Nanobody mutations at a mixed polar and hydrophobic site on a DUF2188 protein

The site on this DUF2188 domain-containing protein from Kitasatospora posed a problem of mixed chemistry. Arginines, histidines and acidic groups lay among methionines and other hydrophobic side chains, largely in loops, so a binder had to cover greasy surface without stranding polar groups. All structures and outcomes here were computed, and none was tested by experiment.

Target sequence: MSDSEHAEHATGYYYVDTLRTLQDNTPIWGVRRPDGSWRMEMGTAEMHVRRDHAERSAGQLNQINNLTPPQV

Starting nanobody: QVQLVESGGGLVQAGGSLKVSCAASGRTSGIQLTAWFRQAPGKEREFVSGILSTGSIDYADSVKGRFTISRDNTKNTVSLQMDSLKPEDTAVYYCAALVYVRDPSGYEETEDYWGQGTQVTVSS

This is the structural model for those sequences.
């Protein structure tokens, strides 16, 4: 994996994106960093089965870092 | 290269309890998430509970407070303790594991594995 391969996902803020889709089409949600790379915890990508938990994580990270994602 | 086998399903009266277990074998060291899903007849499969390799735990709102997920790493087993069971909990319960596969492209190369399911029936 190269960090430059995430540049097309760079937005300047944290946001939720689909990390992986399971065989039954269940999405697993991750959190993208401002540079477009996936947020990692303890050597593994942050992942959530519940989208609302992923959204809470991204929101808290933006708040802590004084980032304002665009509305709607 | 992970095999999952569910066990512990059965018939129980409403208000009762049941424990289902998911035993993993094979290359289990790469498991990042083990999750329980359920599917009732005529309904779409729905998420029930999951546990991450980090130890973080999640529940669907409909089971929170009644179901408890736990993991025994020495037995490679994830269990779901189901208390205060209701007829609407009747379903086939499936466990699934999301596993990192070693690949030059990184962690985006994962595979999901599923067990055969175990039937849970809650009578009124």

Numbering runs sequentially along each chain, without an antibody scheme. Each step mutated the nanobody and was compared with the reference, the best design up to that point.

Step 1 combined Leu98Pro and Thr110Leu in CDR3, and predicted binding was far weaker. Leu98 had rested against target Arg20 and Met47, while Thr110 had hydrogen-bonded to Arg20. The variant had no reliable binding orientation and was discarded. Proline restricts the backbone and leucine lacks a hydroxyl, so either could have been responsible.

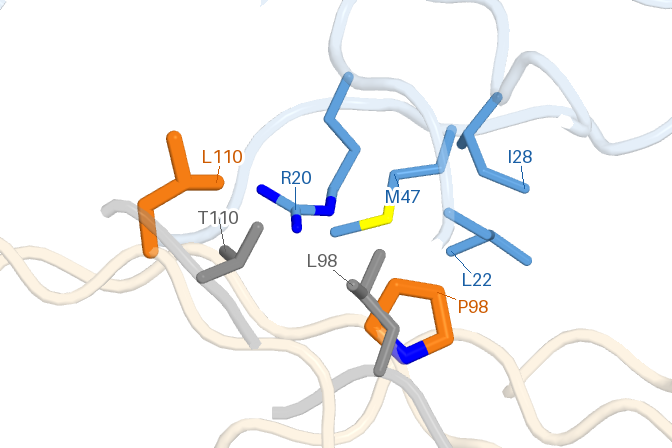
Leu98Pro and Thr110Leu near target Arg20, Leu22, Ile28 and Met47, with old side chains gray, new ones orange and target residues blue. Each close-up shows one of several predicted models, with close polar atoms joined by dashes; the text follows the consensus of the predictions, so the two can differ.

Step 2 introduced Thr54Tyr in CDR2 and Tyr100Leu in CDR3, and the modelled interface improved. Thr54 had touched only target Met42, whereas the tyrosine also reached Glu41 and Thr44. Nearby, binder Leu33 shifted from target Val49 to Met47, and binder Gln32 lost its hydrogen bond to Thr44. Position 100 had no lasting contact in either form, making the broader coverage at 54 the likelier, though unisolated, cause. Both mutations entered the reference.

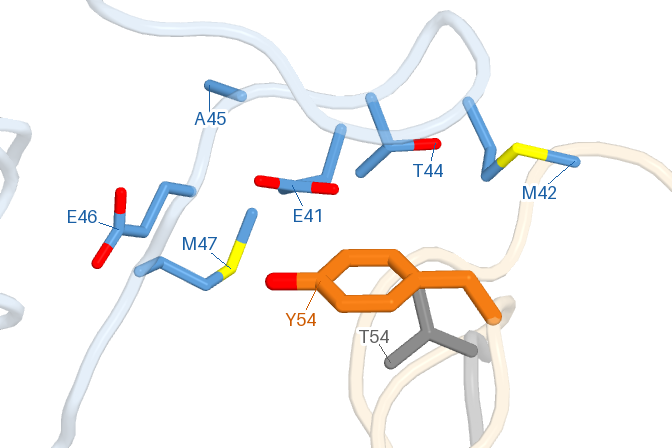
Thr54Tyr beside target Glu41, Met42, Thr44 and Met47.

In step 3, Asp112Gln in CDR3 was predicted to diminish binding sharply. The aspartate had formed a salt bridge with target Arg20, lain against Leu22 and Gln23, and hydrogen-bonded with Gln23. The longer, neutral glutamine left the complex without a dependable model, probably because it could match neither the charge nor the geometry. Asp112 was retained.

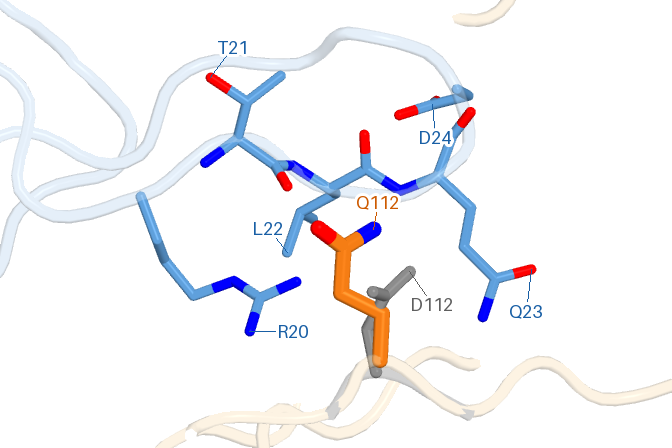
Asp112Gln, overlaid on the earlier design's pose, near target Arg20, Leu22 and Gln23.

Step 4 made Ser53Thr in CDR2 with Glu108Tyr and Thr110Gln in CDR3, and the modelled interface deteriorated greatly. Position 53 lost its hydrogen bond to target Thr44, position 108 left Met1, and binder Tyr54 slipped off Thr44. Gln110 kept the backbone hydrogen bond to target Arg20 but not the additional bond that threonine had made. With losses on both loops, this step could not single out a cause, and all three mutations were dropped.

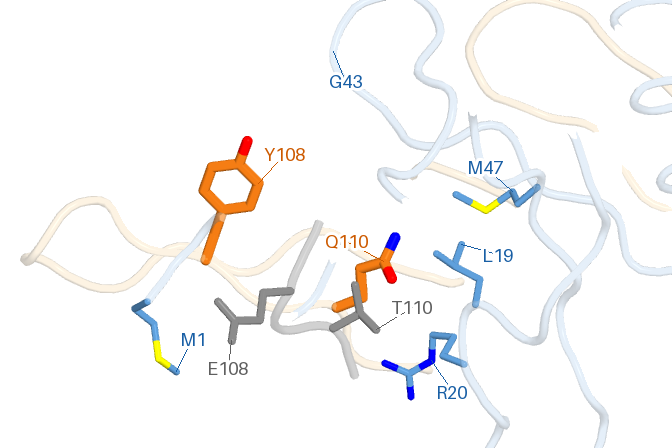
Thr110Gln and Glu108Tyr with target Met1, Leu19, Arg20 and Met47.

Step 5 tested Asp58Glu in CDR2, and predicted binding was stronger. Aspartate had engaged only target His53. Glutamate kept that hydrogen bond, lay against His48, Arg50 and His53, and hydrogen-bonded to the backbone of Val49 and Arg50. The extra methylene apparently brought the same charge within reach of the loop's backbone amides. This variant became the reference.

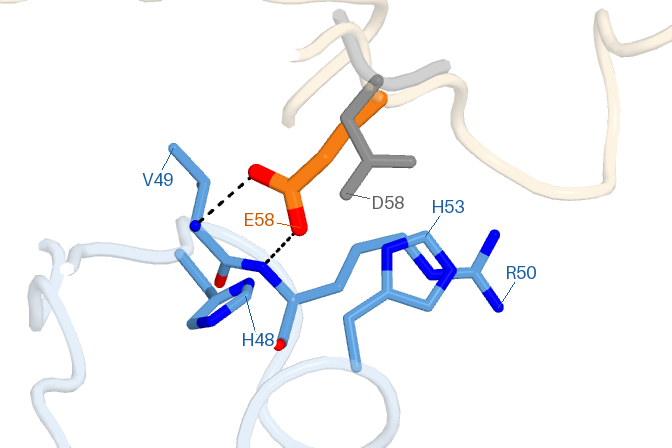
Asp58Glu beside target His48, Val49, Arg50 and His53.

Step 6 brought together Tyr54Leu in CDR2 and Tyr107Phe and Thr110Phe in CDR3, leaving predicted binding about the same. Leu54 still covered target Glu41, Met42 and Thr44, but lacked the hydrogen bond that tyrosine had by then formed to the Met47 backbone. Phe110 kept only the backbone hydrogen bond to Arg20 while spreading over Leu19, Arg20 and Met47. Position 107 stayed off the target. Gains and losses may have cancelled, and the reference stood.

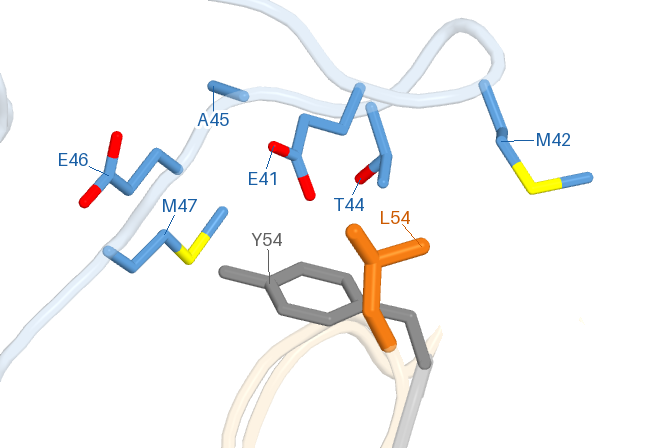
Tyr54Leu against target Glu41, Met42, Thr44 and Met47.

In step 7, Gln32Arg in CDR1 had no appreciable effect on the modelled interface. Glutamine had touched target Thr44 and Met47, whereas arginine touched only Thr44 and formed no salt bridge. Binder Glu58 gained a hydrogen bond to target His48, but the mutation was not adopted.

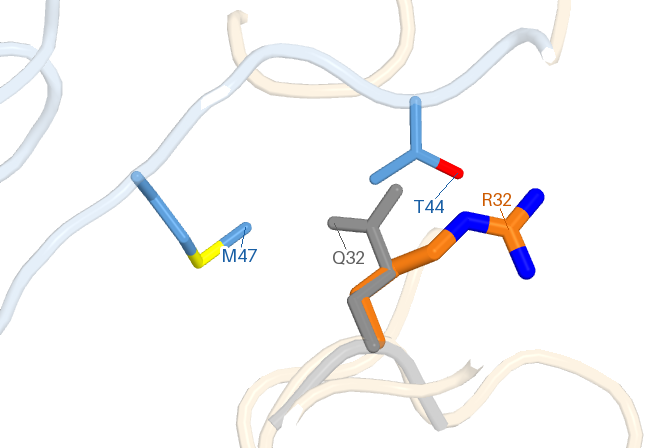
Gln32Arg near target Thr44 and Met47.

Step 8 tried Gln32Leu, and predicted binding again held level. Leucine kept target Met47 and gave up Thr44, while binder Leu98 lost touch with Met47. Tolerance of both charged and hydrophobic residues suggested that position 32 contributed little specificity. Glutamine stayed.

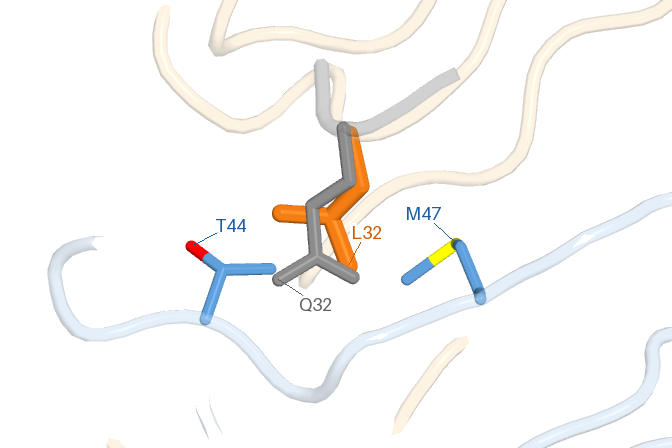
Gln32Leu near target Thr44 and Met47.

Step 9 made Glu108Tyr alone, and the modelled interface was essentially unchanged. In this reference the glutamate had no persistent partner, whereas tyrosine lay across target Leu19, Met40, Thr44, Ala45 and Met47. Binder Gln32 lost its contact with Met47. The larger footprint brought no benefit, for reasons the contacts did not reveal, and was not carried forward.

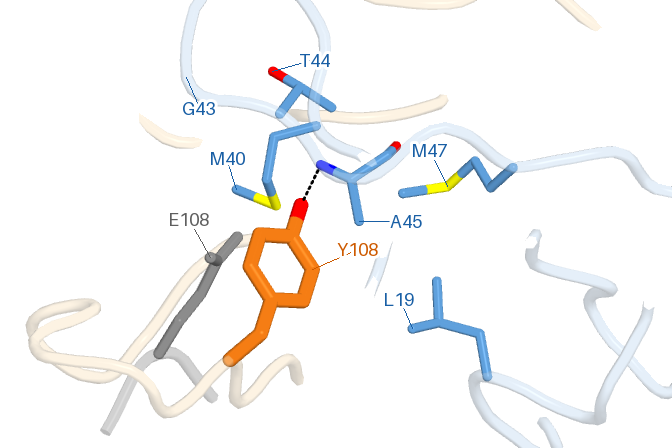
Glu108Tyr among target Leu19, Met40, Thr44, Ala45 and Met47.

In step 10, Leu52Thr in CDR2, with Tyr107Lys and Glu111Ala in CDR3, was predicted to boost binding. Thr52 only grazed target Met47, against which leucine had packed. Position 107 remained clear of the target, and position 111 brushed Arg20 both before and after. These contacts did not explain the gain, and all three mutations joined the reference without individual credit.

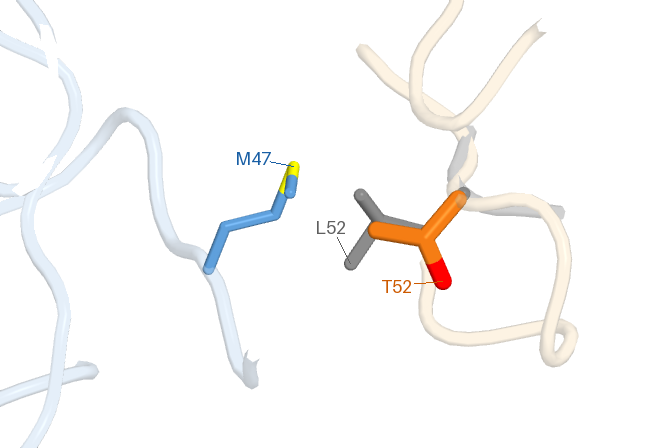
Leu52Thr next to target Met47.

Step 11 combined Glu58Leu and Tyr59Ser in CDR2 with Thr110Glu in CDR3, and predicted binding became much weaker. Glu58 had hydrogen-bonded to target Val49, Arg50 and His53, Tyr59 to Arg50 through the backbone, and Thr110 to Arg20. No trustworthy complex emerged, and the variant was set aside. Leucine's inability to replace the carboxylate's hydrogen bonds was one plausible cause among the three changes.

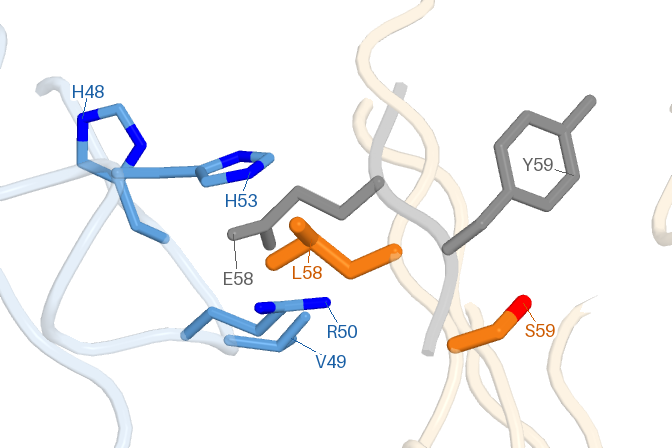
Glu58Leu and Tyr59Ser near target His48, Val49, Arg50 and His53.

With Gln32Trp and Glu58Asp in step 12, the modelled interface deteriorated. Tryptophan touched target Thr44 and Met47 as glutamine had, although binder Leu98 lost Met47. Asp58 fell back to His53 alone, giving up His48 and the backbone bonds to Val49 and Arg50. This mirrored step 5 and pointed to the shortened acid. Neither mutation was kept.

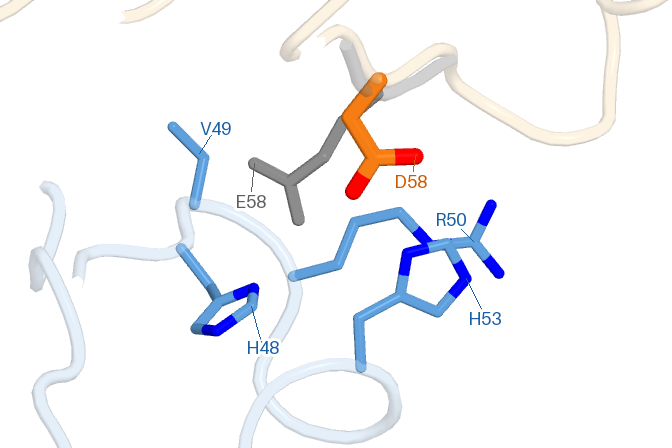
Glu58Asp beside target His48, Val49, Arg50 and His53.

Step 13 paired Tyr54Val with Glu58Ser, which was predicted to diminish binding. Valine retained target Glu41 and Met42 but lost Thr44 and the hydrogen bond to the Met47 backbone. Serine made only glancing contact with His53. Both side chains seemed too short for their sites, though their effects could not be separated, and the reference was unaltered.

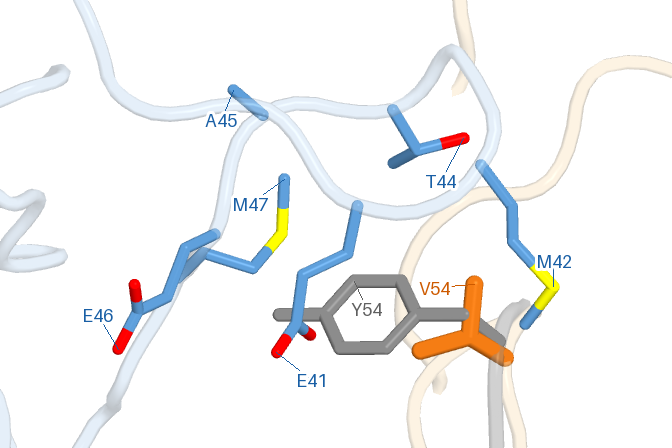
Tyr54Val against target Glu41, Met42, Thr44 and Met47.

Step 14 introduced Leu98Ile and Ala111Ile in CDR3, with little change in predicted binding. Ile98 stayed on target Arg20 and exchanged Met47 for Leu22 and Ile28, while Ile111 merely skimmed Arg20, as alanine had. One hydrophobic contact apparently substituted for another, and the pair was not adopted.

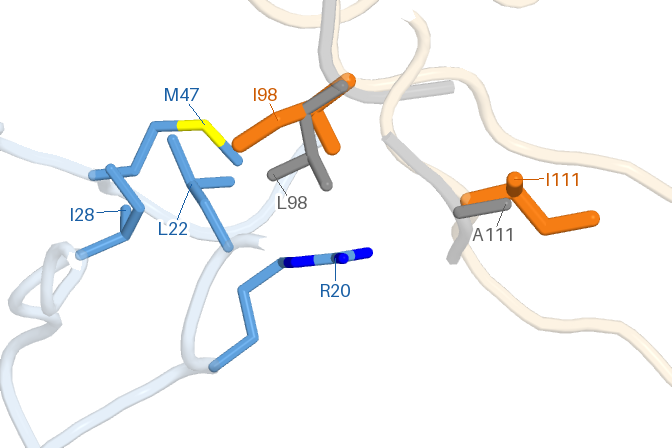
Leu98Ile and Ala111Ile near target Arg20, Leu22, Ile28 and Met47.

In step 15, Leu98Lys made predicted binding far weaker. Leucine had sat against target Arg20 and Met47, but the lysine variant could not be placed on the target with confidence. A positive charge beside an arginine, in otherwise hydrophobic surroundings, was probably unfavorable. Leu98 remained.

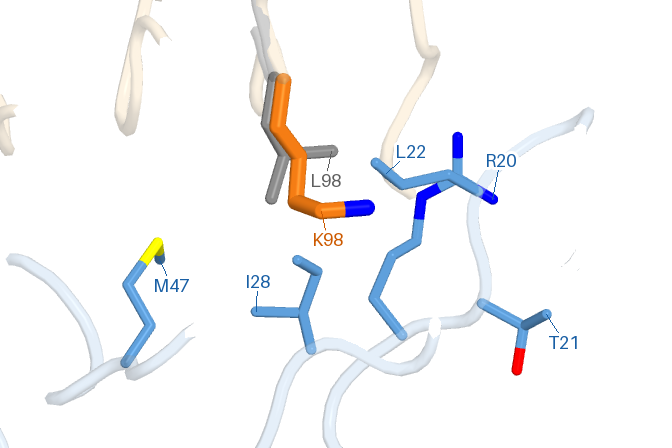
Leu98Lys, overlaid on the earlier design's pose, near target Arg20, Leu22, Ile28 and Met47.

Step 16 tested Ser53Thr alone, and the modelled interface neither improved nor deteriorated noticeably. A hydrogen bond to target Thr44 gave way to simple packing, and serine was kept. Since Glu108Tyr had also been neutral alone, the loss in step 4 may have come from Thr110Gln or from the combination, although the references differed.

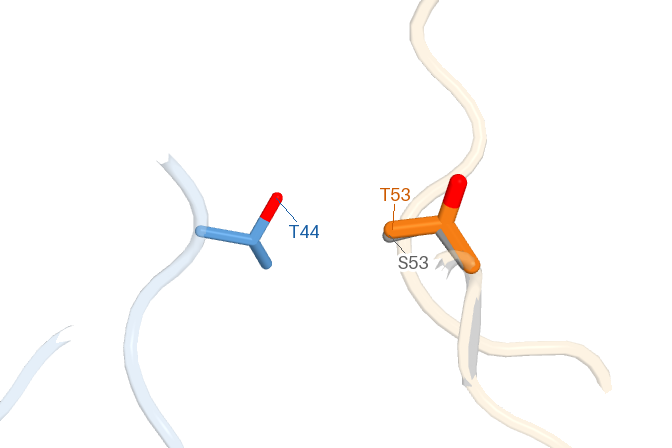
Ser53Thr next to target Thr44.

In step 17, Asp112Tyr was predicted to diminish binding severely. A bulky, uncharged ring replaced the aspartate that had paired with target Arg20 and fitted against Leu22 and Gln23. As with glutamine, no credible arrangement of the complex was found, again suggesting a need for a compact acid. The mutation was rejected.

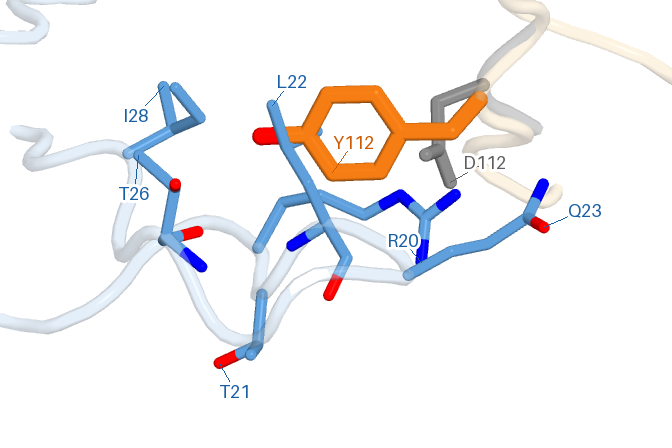
Asp112Tyr, overlaid on the earlier design's pose, near target Arg20, Leu22, Gln23 and Thr26.

The best design overall was the reference from step 10, carrying Leu52Thr, Thr54Tyr, Asp58Glu, Tyr100Leu, Tyr107Lys and Glu111Ala. Its interface was modelled with confidence, and its predicted binding was far stronger than that of the starting nanobody.

Final nanobody: QVQLVESGGGLVQAGGSLKVSCAASGRTSGIQLTAWFRQAPGKEREFVSGITSYGSIEYADSVKGRFTISRDNTKNTVSLQMDSLKPEDTAVYYCAALVLVRDPSGKEETADYWGQGTQVTVSS

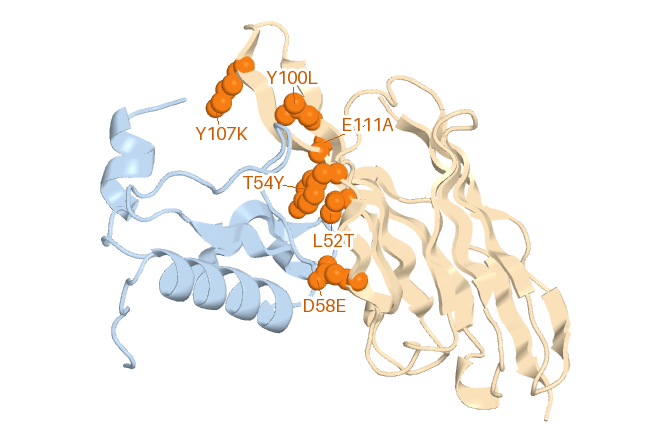
The whole final complex, with the target pale blue, the binder pale orange and side chains that differ from the start as orange spheres.

The predictions favored a binder that met each of the target's interface arginines with an acid. Around target Arg20, this meant aspartate at binder position 112, supported by leucine or isoleucine at 98 and threonine at 110, where phenylalanine was tolerated in one combination. Around target Arg50 and His53, it meant glutamate at 58, long enough to reach the loop backbone. Position 54 appeared to suit a side chain large enough to span target Glu41, Met42 and Thr44, such as tyrosine or leucine.

Framework residues completed the modelled interface, although none was varied: Asp61 paired with target Arg50, Phe47 lay on Val49 and Arg50, and Phe37 and Trp114 covered Leu22. Binder positions 32, 53 and 108 accepted substitutions without gain. The predictions argued against replacing the acid at 112, placing a positive charge at 98, or shortening or neutralizing the glutamate at 58.